# Editing a nanobody against SH2 domain-containing protein 3C

The target is SH2 domain-containing protein 3C from the fish group Percomorphaceae, and the sequence used may cover only one domain.

Target sequence: MTFKFSKDKFWLEPPSENLKKQLDDELRLSGTNLKSHAWYHGPVPWEVAESLVVNHGEFLIRDSRSNHGDFVLTCHWQQKTLHFLIRRTVLQSSETYTRVQYSLEEEAFDSLPALVHFYVGSKAALTQWSGAQIHRPINRTLPLSYLDTAFGTIIGTPSSHGDSLCGQLRMCHRSPASIHKGADLNRDQDETPQAAAGESFLSTPYNIYNLDF

Starting nanobody (VHH) sequence: QVQLQQSGGGLVQAGGSLRLSCAASGRGYSIDVTGWFRQAPGKEREFVGGIDWKDGSITYADSVRGRFTISRDDAKATVYLQMNSLKPEDTAVYYCATVATKSSDDDKYLYTIWGQGTQVTVSS

The predicted pose of the binder on its target:
């Protein structure tokens, strides 16, 4: 069942300030924590993601439901919505140390934030076949803690058995130029100042997911 | 879930011909594009030619246009590379690659699958 905004019912009261605080707490986490990046939407299904990325160059990152531990970059490019698998590969694992890489076909990165920073900054094509680029993130408006409950998928621990297509390819050896520190585009954070939207009783912009409360 | 099995290749004299095959198998996926690539020793992998399964359009690299022909068999989910008028500089490992869409109720994404590669050696 899909429910939209209604003035004469539940939506005359703003949603719990608790949800707003939970989102803010997540976004204040260290930039090395994926949860601190508002373009990460967690378990949001592909159909919902398609409704969110509607203008040319918009994108988000979500979980892959069929490939646990992997992610999907959903973007809109040239009137189409495209979904690109990002594989997580464990390169090295010990009792005290795990090194992982995230690869989209052409390049590999030490983190999803580094991957996003590289492609947004360079405007490089995500794949040679599509020519697609990412320009503008679509930021989540609900905390991941709530999205995990609403959509029912929890990201497993990073330590997974590596089975990588790119393990032997040159692309897996390549360090992205943007990986070398301080490259935290989400700390620049003015990409979508949604929090300034404040208090509208007549609309619920934070419910971009079309969820029933 | 999609796997590619290549066949064909081998040793042939200059001016000769070979036919390579790339057969796709698996379920839960649809094929969007299949391409042929080659990599000679000490060189980077280069595009040879490709076919779009939706509209059937075919593209060739300039270095092989007129000598190589791509075709497909929809019933076998197989793409062929017919290589004619082979030259020693065509010597390489040839790979097919397929861009596929994972298409299920739970997930949707594009990804590329590579064949295992086959050696083509053109002697003169």
């Amino acid at each position: 069942m899909t429910f939209k905004f209604s003035k004469d019912k539940f939506w005359l009261e703003p949603p719990s300030e608790n949800l707003k605080k939970q989102l803010d707490d997540e976004l204040r986490l260290s930039g090395t924590n994926l949860k601190s990046h508002a373009w990460y939407h967690g378990p949001v299904p592909w159909e919902v993601a398609e409704s969110l990325v509607v203008n040319h160059g918009e994108f988000l990152i979500r979980d892959s439901r069929s490939n646990h531990g992997d992610f999907v970059l959903t973007c809109h490019w040239q009137q189409k919505t495209l979904h690109f698998l990002i594989r997580r590969t464990v390169l090295q694992s010990s009792e005290t140390y795990t090194r992982v890489q995230y690869s989209l076909e052409e390049e590999a990165f030490d983190s999803l934030p580094a991957l996003v920073h590289f492609y947004v900054g360079s405007k490089a094509a995500l794949t040679q076949w599509s020519g697609a680029q990412i320009h503008r993130p679509i930021n989540r408006t609900l905390p991941l803690s709530y999205l995990d409950t609403a959509f029912g998928t929890i990201i497993g621990t990073p330590s997974s058995h590596g089975d990588s297509l790119c393990g032997q390819l040159r692309m897996c050896h390549r360090s992205p130029a943007s990986i070398h520190k301080g490259a935290d585009l989400n700390r620049d954070q003015d990409e979508t100042p949604q929090a300034a939207a404040g208090e509208s009783f007549l609309s619920t912009p934070y419910n971009i997911y079309n969820l029933d409360f | 879930q999609v796997q590619l099995q290549q066949s064909g290749g081998g040793l042939v004299q200059a001016g000769g011909s070979l036919r390579l095959s790339c057969a796709a198998s698996g379920r839960g996926y649809s094929i969007d594009v299949t391409g042929w690539f080659r990599q000679a020793p000490g060189k980077e992998r280069e595009f040879v030619g490709g076919i779009d399964w939706k509209d059937g359009s075919i593209t060739y690299a300039d270095s092989v246009r007129g000598r190589f022909t791509i075709s497909r068999d929809d019933a076998k989910a197989t793409v062929y590379l017919q290589m004619n008028s082979l030259k020693p500089e065509d010597t390489a490992v040839y790979y097919c690659a397929t861009v596929a869409t994972k298409s299920s109720d739970d997930d949707k994404y594009l990804y590329t699958i590579w064949g295992q590669g086959t050696q083509v050696t053109v002697s003169s």

The site on the target includes strand residues R62, V72 and L82 to L85, a polar loop from S64 to N67, a helix bearing W46 and E50, and loop residues E105 and W129. The starting nanobody engages it through CDR3. Numbering is sequential along each chain and follows no antibody scheme.

All structures and changes in binding described here are computational predictions, not experimental observations. Each trial edits the best design so far, called the incumbent, and is compared with it.

## Trial 1: S30→R

Binder S30, in CDR1, has no lasting contact with the target. With arginine there, predicted affinity is about the same, and the edit is not kept. The longer side chain finds no steady partner either, probably because it lies outside the interface.

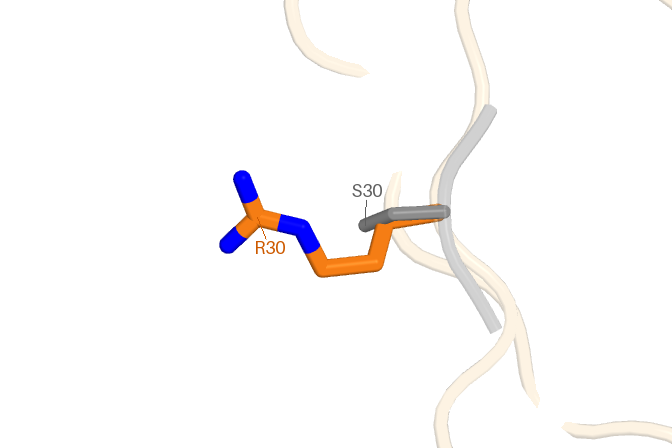
The S30→R edit, with no target residue near enough to draw; close-ups show the old side chain in gray, the new one in orange and target residues in blue. Throughout, dashed lines are the polar contacts of just the one model drawn; the discussion ignores those that don't recur across predictions.

## Trial 2: D107→Q and L110→G

Both edits fall in CDR3. Binder D107 forms a salt bridge with target R62 and hydrogen bonds with the S64–S66 loop. Binder L110 rests against target L82 and pairs its backbone with those of H83 and L85.

The variant is expected to be a far weaker binder and is discarded. It cannot be placed reliably on the target. Glutamine removes a charge and glycine may loosen the backbone pairing, so either could be responsible.

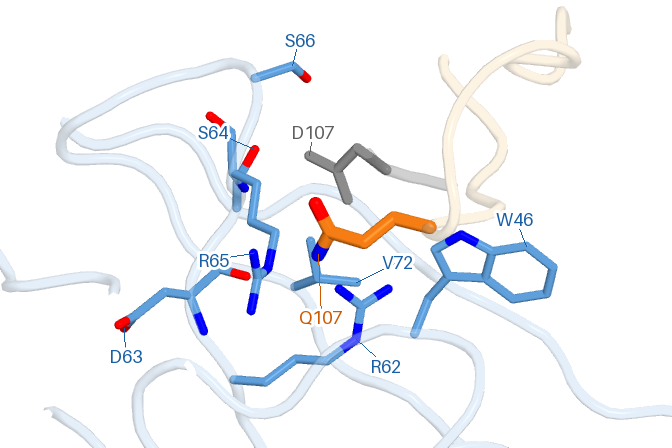
The D107→Q edit with target R62, S64, R65 and S66.

## Trial 3: Y111→I

Binder Y111, in CDR3, only grazes target L85 and R87. The isoleucine variant ranks about level with the incumbent, which stays. The pose shifts and I111 settles against target L85, a reasonable hydrophobic match that apparently adds little.

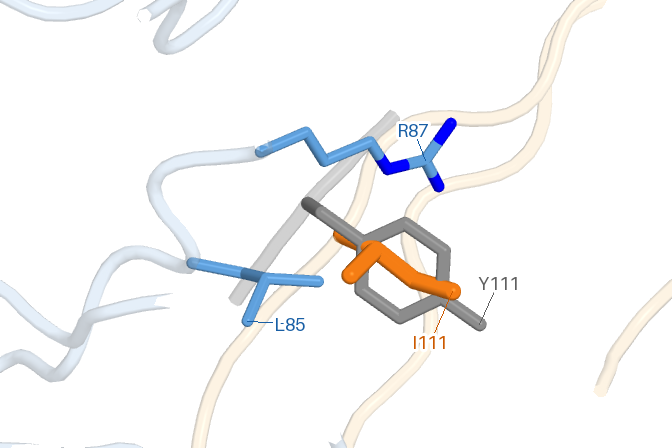
The Y111→I edit with target L85 and R87.

## Trial 4: D105→Y

Binder D105, in CDR3, makes marginal contact with W46 and E47 of the target helix. Predicted affinity is lower with tyrosine, and the edit is dropped. The variant's placement is uncertain, so contacts offer no explanation, though a bulky ring may fit poorly beside the helix.

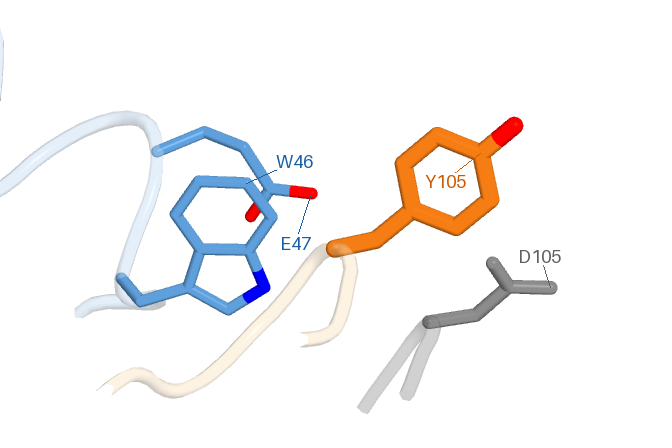
The D105→Y edit with target W46 and E47.

## Trial 5: V33→K

Binder V33, in CDR1, makes no consistent contact with the target. The lysine variant ranks higher and becomes the incumbent.

K33 lies near target K80, a pairing of like charges that does not explain the gain. The pose shifts, however: binder framework residue F37 meets target Q128, and binder D105 replaces D107 in a hydrogen bond to target S66. Binder K108 loses its salt bridge with target E50, while its backbone hydrogen bond to target R62 passes to binder D107. The benefit may arise indirectly from this rearrangement.

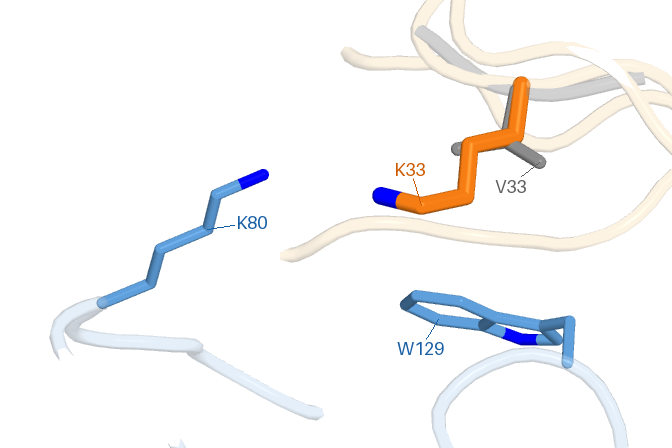
The V33→K edit with target K80 and W129.

## Trial 6: D107→Q

In the incumbent, D107 nestles against target V72 and the S64–S66 loop, hydrogen bonding to S64 and to the backbone of R65 and S66. Its own backbone bonds to target R62.

With glutamine, predicted affinity is far lower, so aspartate stays. No dependable binding mode emerges. This edit is damaging without the glycine of trial 2, plausibly because the loop's hydrogen-bond donors prefer a compact carboxylate to a longer, neutral amide.

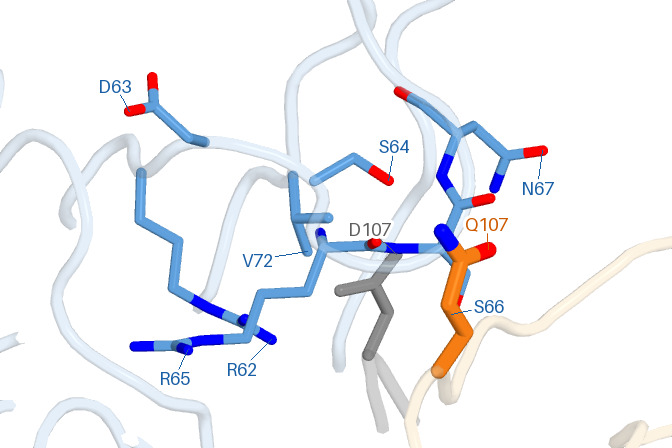
The D107→Q edit with target R62, the S64–N67 loop and V72.

## Trial 7: D107→E

This edit keeps the charge of binder D107, which sits against the target's S64–S66 loop, and adds one methylene group. The variant ranks far lower and is rejected. Its position on the target is unresolved. Charge alone appears insufficient, and the loop probably needs the carboxylate at the distance aspartate provides.

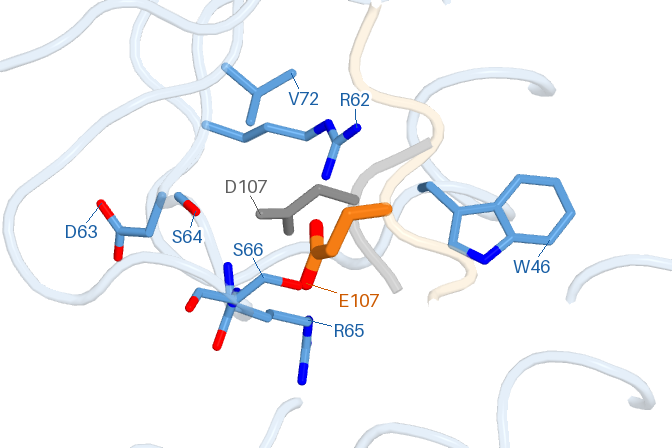
The D107→E edit with target R62, S64, R65 and S66.

## Trial 8: D106→E and K108→N

In CDR3, binder D106 brushes target W46, R65 and S66, while binder K108 lies against target W46 and H83. The double variant is expected to be a weaker binder, and neither edit is retained.

In a shifted pose, E106 contacts target R65, and N108 keeps lysine's aromatic neighbors while hydrogen bonding to target E50. Binder D107 regains a hydrogen bond to target S66, but binder F37 leaves target Q128. The added polar contacts may not repay the lost packing, although neither edit can be singled out.

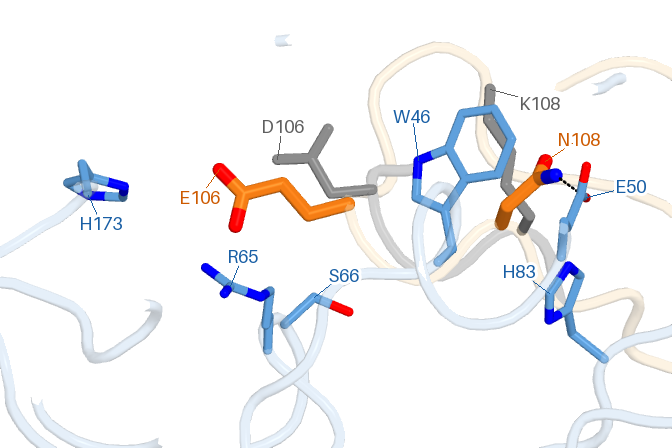
The D106→E and K108→N edits with target W46, E50, R65 and H83.

## Trial 9: K102→Y and L110→Q

Binder K102, in CDR3, has no stable partner on the target. Binder L110 now pairs its backbone with target H83 and touches W129. Predicted affinity is higher, and both edits enter the incumbent.

Y102 leans on target S66, while Q110 contacts target F84 and pairs its backbone with both H83 and L85. As the pose shifts, the backbones of binder S104 and D105 hydrogen bond to target W46. Binder D107 takes back the bond to target S66 from D105, but gives up its backbone bond to target R62 and its contact with V72. The new ring contact and fuller strand pairing may both help, but their shares are unknown.

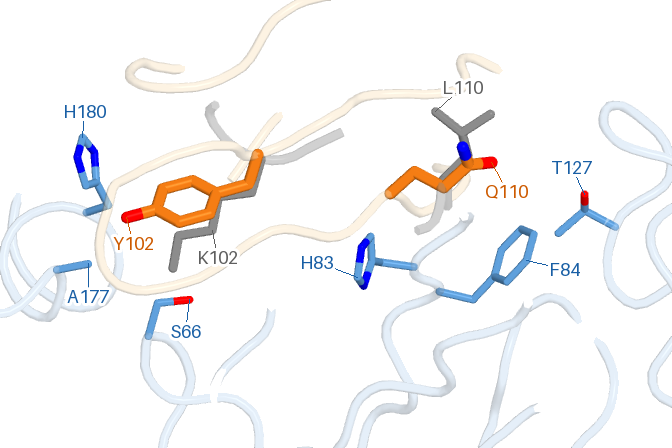
The K102→Y and L110→Q edits with target S66, H83, F84 and T127.

## Trial 10: D105→S and Y109→H

Binder D105 hydrogen bonds through its backbone to target W46. Binder Y109, also in CDR3, covers target V72, H83 and L85 and hydrogen bonds to N67. The variant ranks about the same, leaving the incumbent in place.

Both hydrogen bonds disappear, though H109 covers the same patch. In the altered pose, binder Y29 bonds to target N67, and binder Y111 and W114 reach target R87 and E105, respectively. These gains may offset the losses.

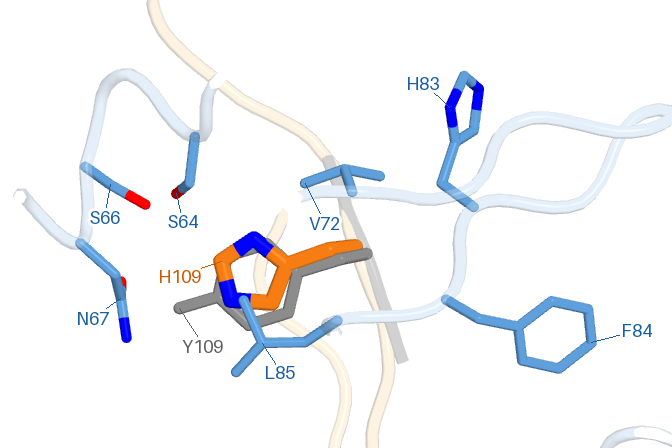
The Y109→H edit with target N67, V72, H83 and L85.

## Trial 11: Y111→I

The edit from trial 3 returns, with binder Y111 now resting on target L85. Predicted affinity is essentially unchanged, and tyrosine stays. Isoleucine preserves that contact, while the pose moves and binder D105 loses its backbone bond to target W46. Either side chain seems an adequate partner for target L85.

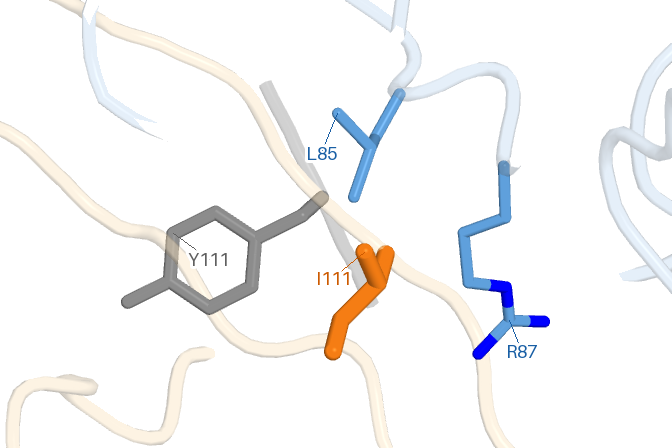
The Y111→I edit alongside target L85 and R87.

## Trial 12: D106→N and Y109→M

Binder D106 skims target W46 and R65, and binder Y109 spans target V72, H83 and L85 while bonding to N67. The variant ranks lower and is set aside.

The pose shifts, with N106 still peripheral. M109 touches target N67, V72 and L85 but lacks the hydrogen bond and the H83 contact. Losing a flat ring against target H83 is a plausible cause, though removing the charge at binder position 106 could also matter.

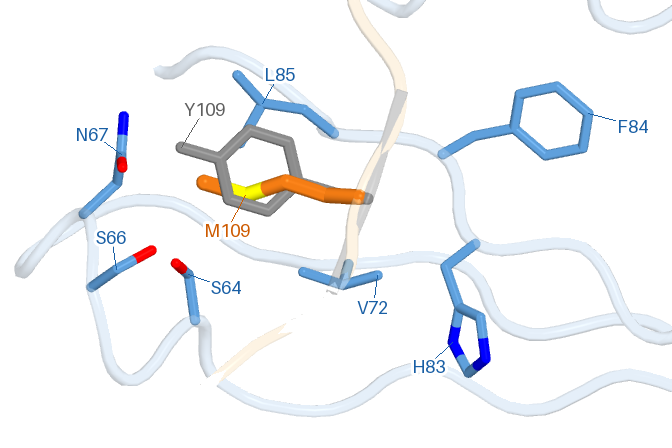
The Y109→M edit with target N67, V72, H83 and L85.

## Trial 13: D107→R and Y109→F

Binder D107 has a salt bridge to target R62 alongside its hydrogen bonds to the S64–S66 loop. Binder Y109 bonds to target N67 and lies over V72, H83 and L85.

This variant is expected to be a far weaker binder and is not carried forward. No reliable pose is found. Arginine would bring a long, positive side chain toward target R62, making it the likelier cause given trials 6 and 7. The effect of removing tyrosine's hydroxyl cannot be separated.

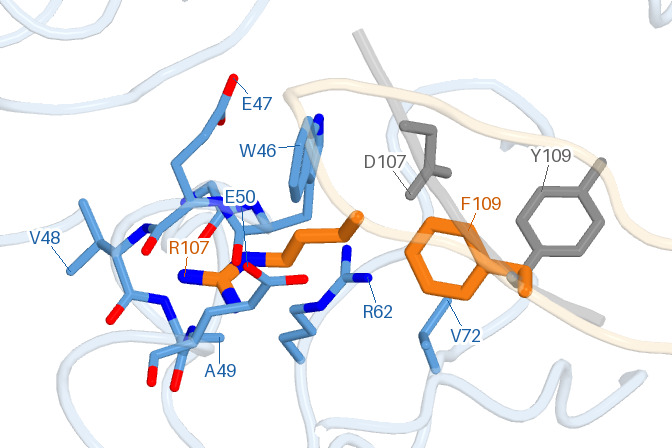
The D107→R and Y109→F edits with target W46, E50, R62 and V72.

## Trial 14: Y109→W and Y111→R

Binder Y109 contacts target N67, V72, H83 and L85, sharing L85 with binder Y111. Predicted affinity is far higher, and the variant becomes the incumbent.

W109 covers the same patch and hydrogen bonds to target S66 as well as N67. R111 lies against target R87 despite their like charges. The shifted pose also engages the framework, with binder R45 hydrogen bonding to target Q128 and binder F47 meeting target W129. The larger indole may fill the site better, but neither edit is tested alone, so the credit belongs to the pair.

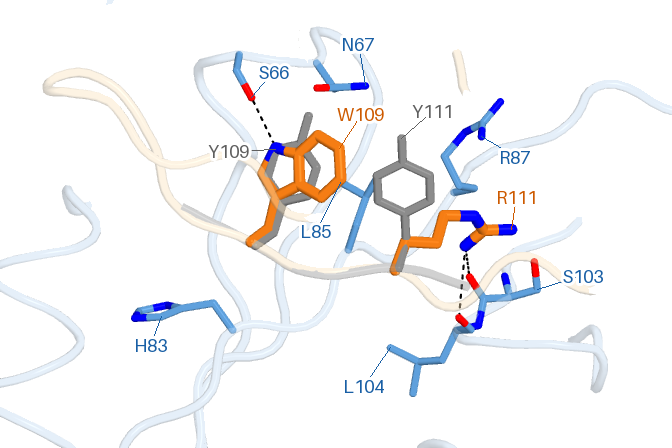
The Y109→W and Y111→R edits with target S66, N67, H83, L85 and R87.

## Trial 15: D105→N and T112→S

Binder D105 has a backbone hydrogen bond to target W46, while binder T112, in CDR3, lightly touches target E105 and T127. The variant ranks lower, and the incumbent stands.

S112 gains hydrogen bonds to target E105, but N105 loses the bond to target W46. Binder F47 and A97 also part from target W129, and binder R45 loses a hydrogen bond to target Q128. These losses probably outweigh the gain, whichever edit causes them.

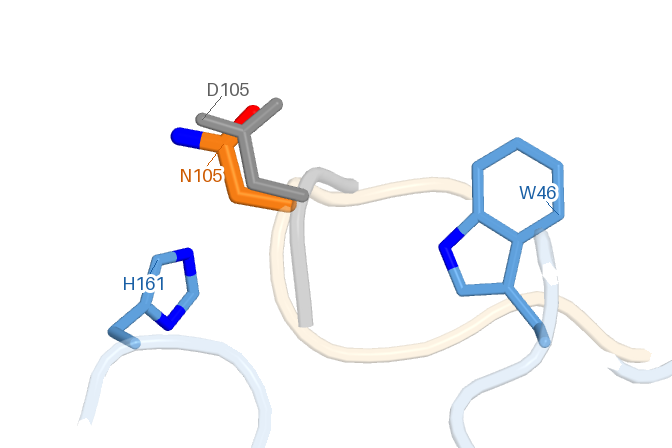
The D105→N edit with target W46 and H161.

## The best design and what the predictions favor

The best design comes from trial 14 and carries V33→K, K102→Y, Y109→W, L110→Q and Y111→R. It is expected to be a far stronger binder than the starting nanobody, and its interface is predicted with confidence.

Final sequence: QVQLQQSGGGLVQAGGSLRLSCAASGRGYSIDKTGWFRQAPGKEREFVGGIDWKDGSITYADSVRGRFTISRDDAKATVYLQMNSLKPEDTAVYYCATVATYSSDDDKWQRTIWGQGTQVTVSS

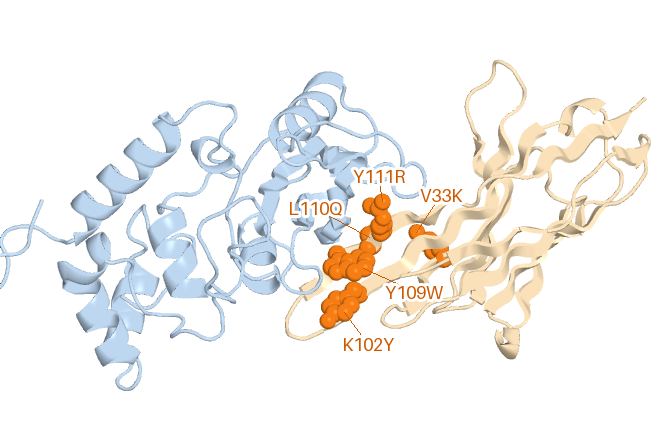
The final complex, with the target in pale blue, the binder in pale orange and side chains that differ from the start as orange spheres.

The predictions favor a CDR3 anchored by aspartate at 107, whose short carboxylate suits target R62 and the S64–S66 loop. They also favor an aromatic ring at binder 109 over target V72, H83 and L85, with tryptophan doing best when accompanied by R111. Binder K108 offers a long, positive side chain to target W46, H83 and E50. Binder Q110 pairs its backbone with the target strand and is favored together with Y102, whose ring meets target S66. Beyond this core, binder K33, F37, F47, A97 and V99 surround target W129, while framework R45 and W114 engage target E106 and E105.

The clearest thing to avoid is replacing binder D107, even with glutamate. Tyrosine at binder 105 is also disfavored, as, less certainly, are paired edits that alter D106 or loosen the contacts around target Q128 and W129. The predictions favor keeping the anchor, strand pairing and aromatic packing together over adding hydrogen bonds at their expense.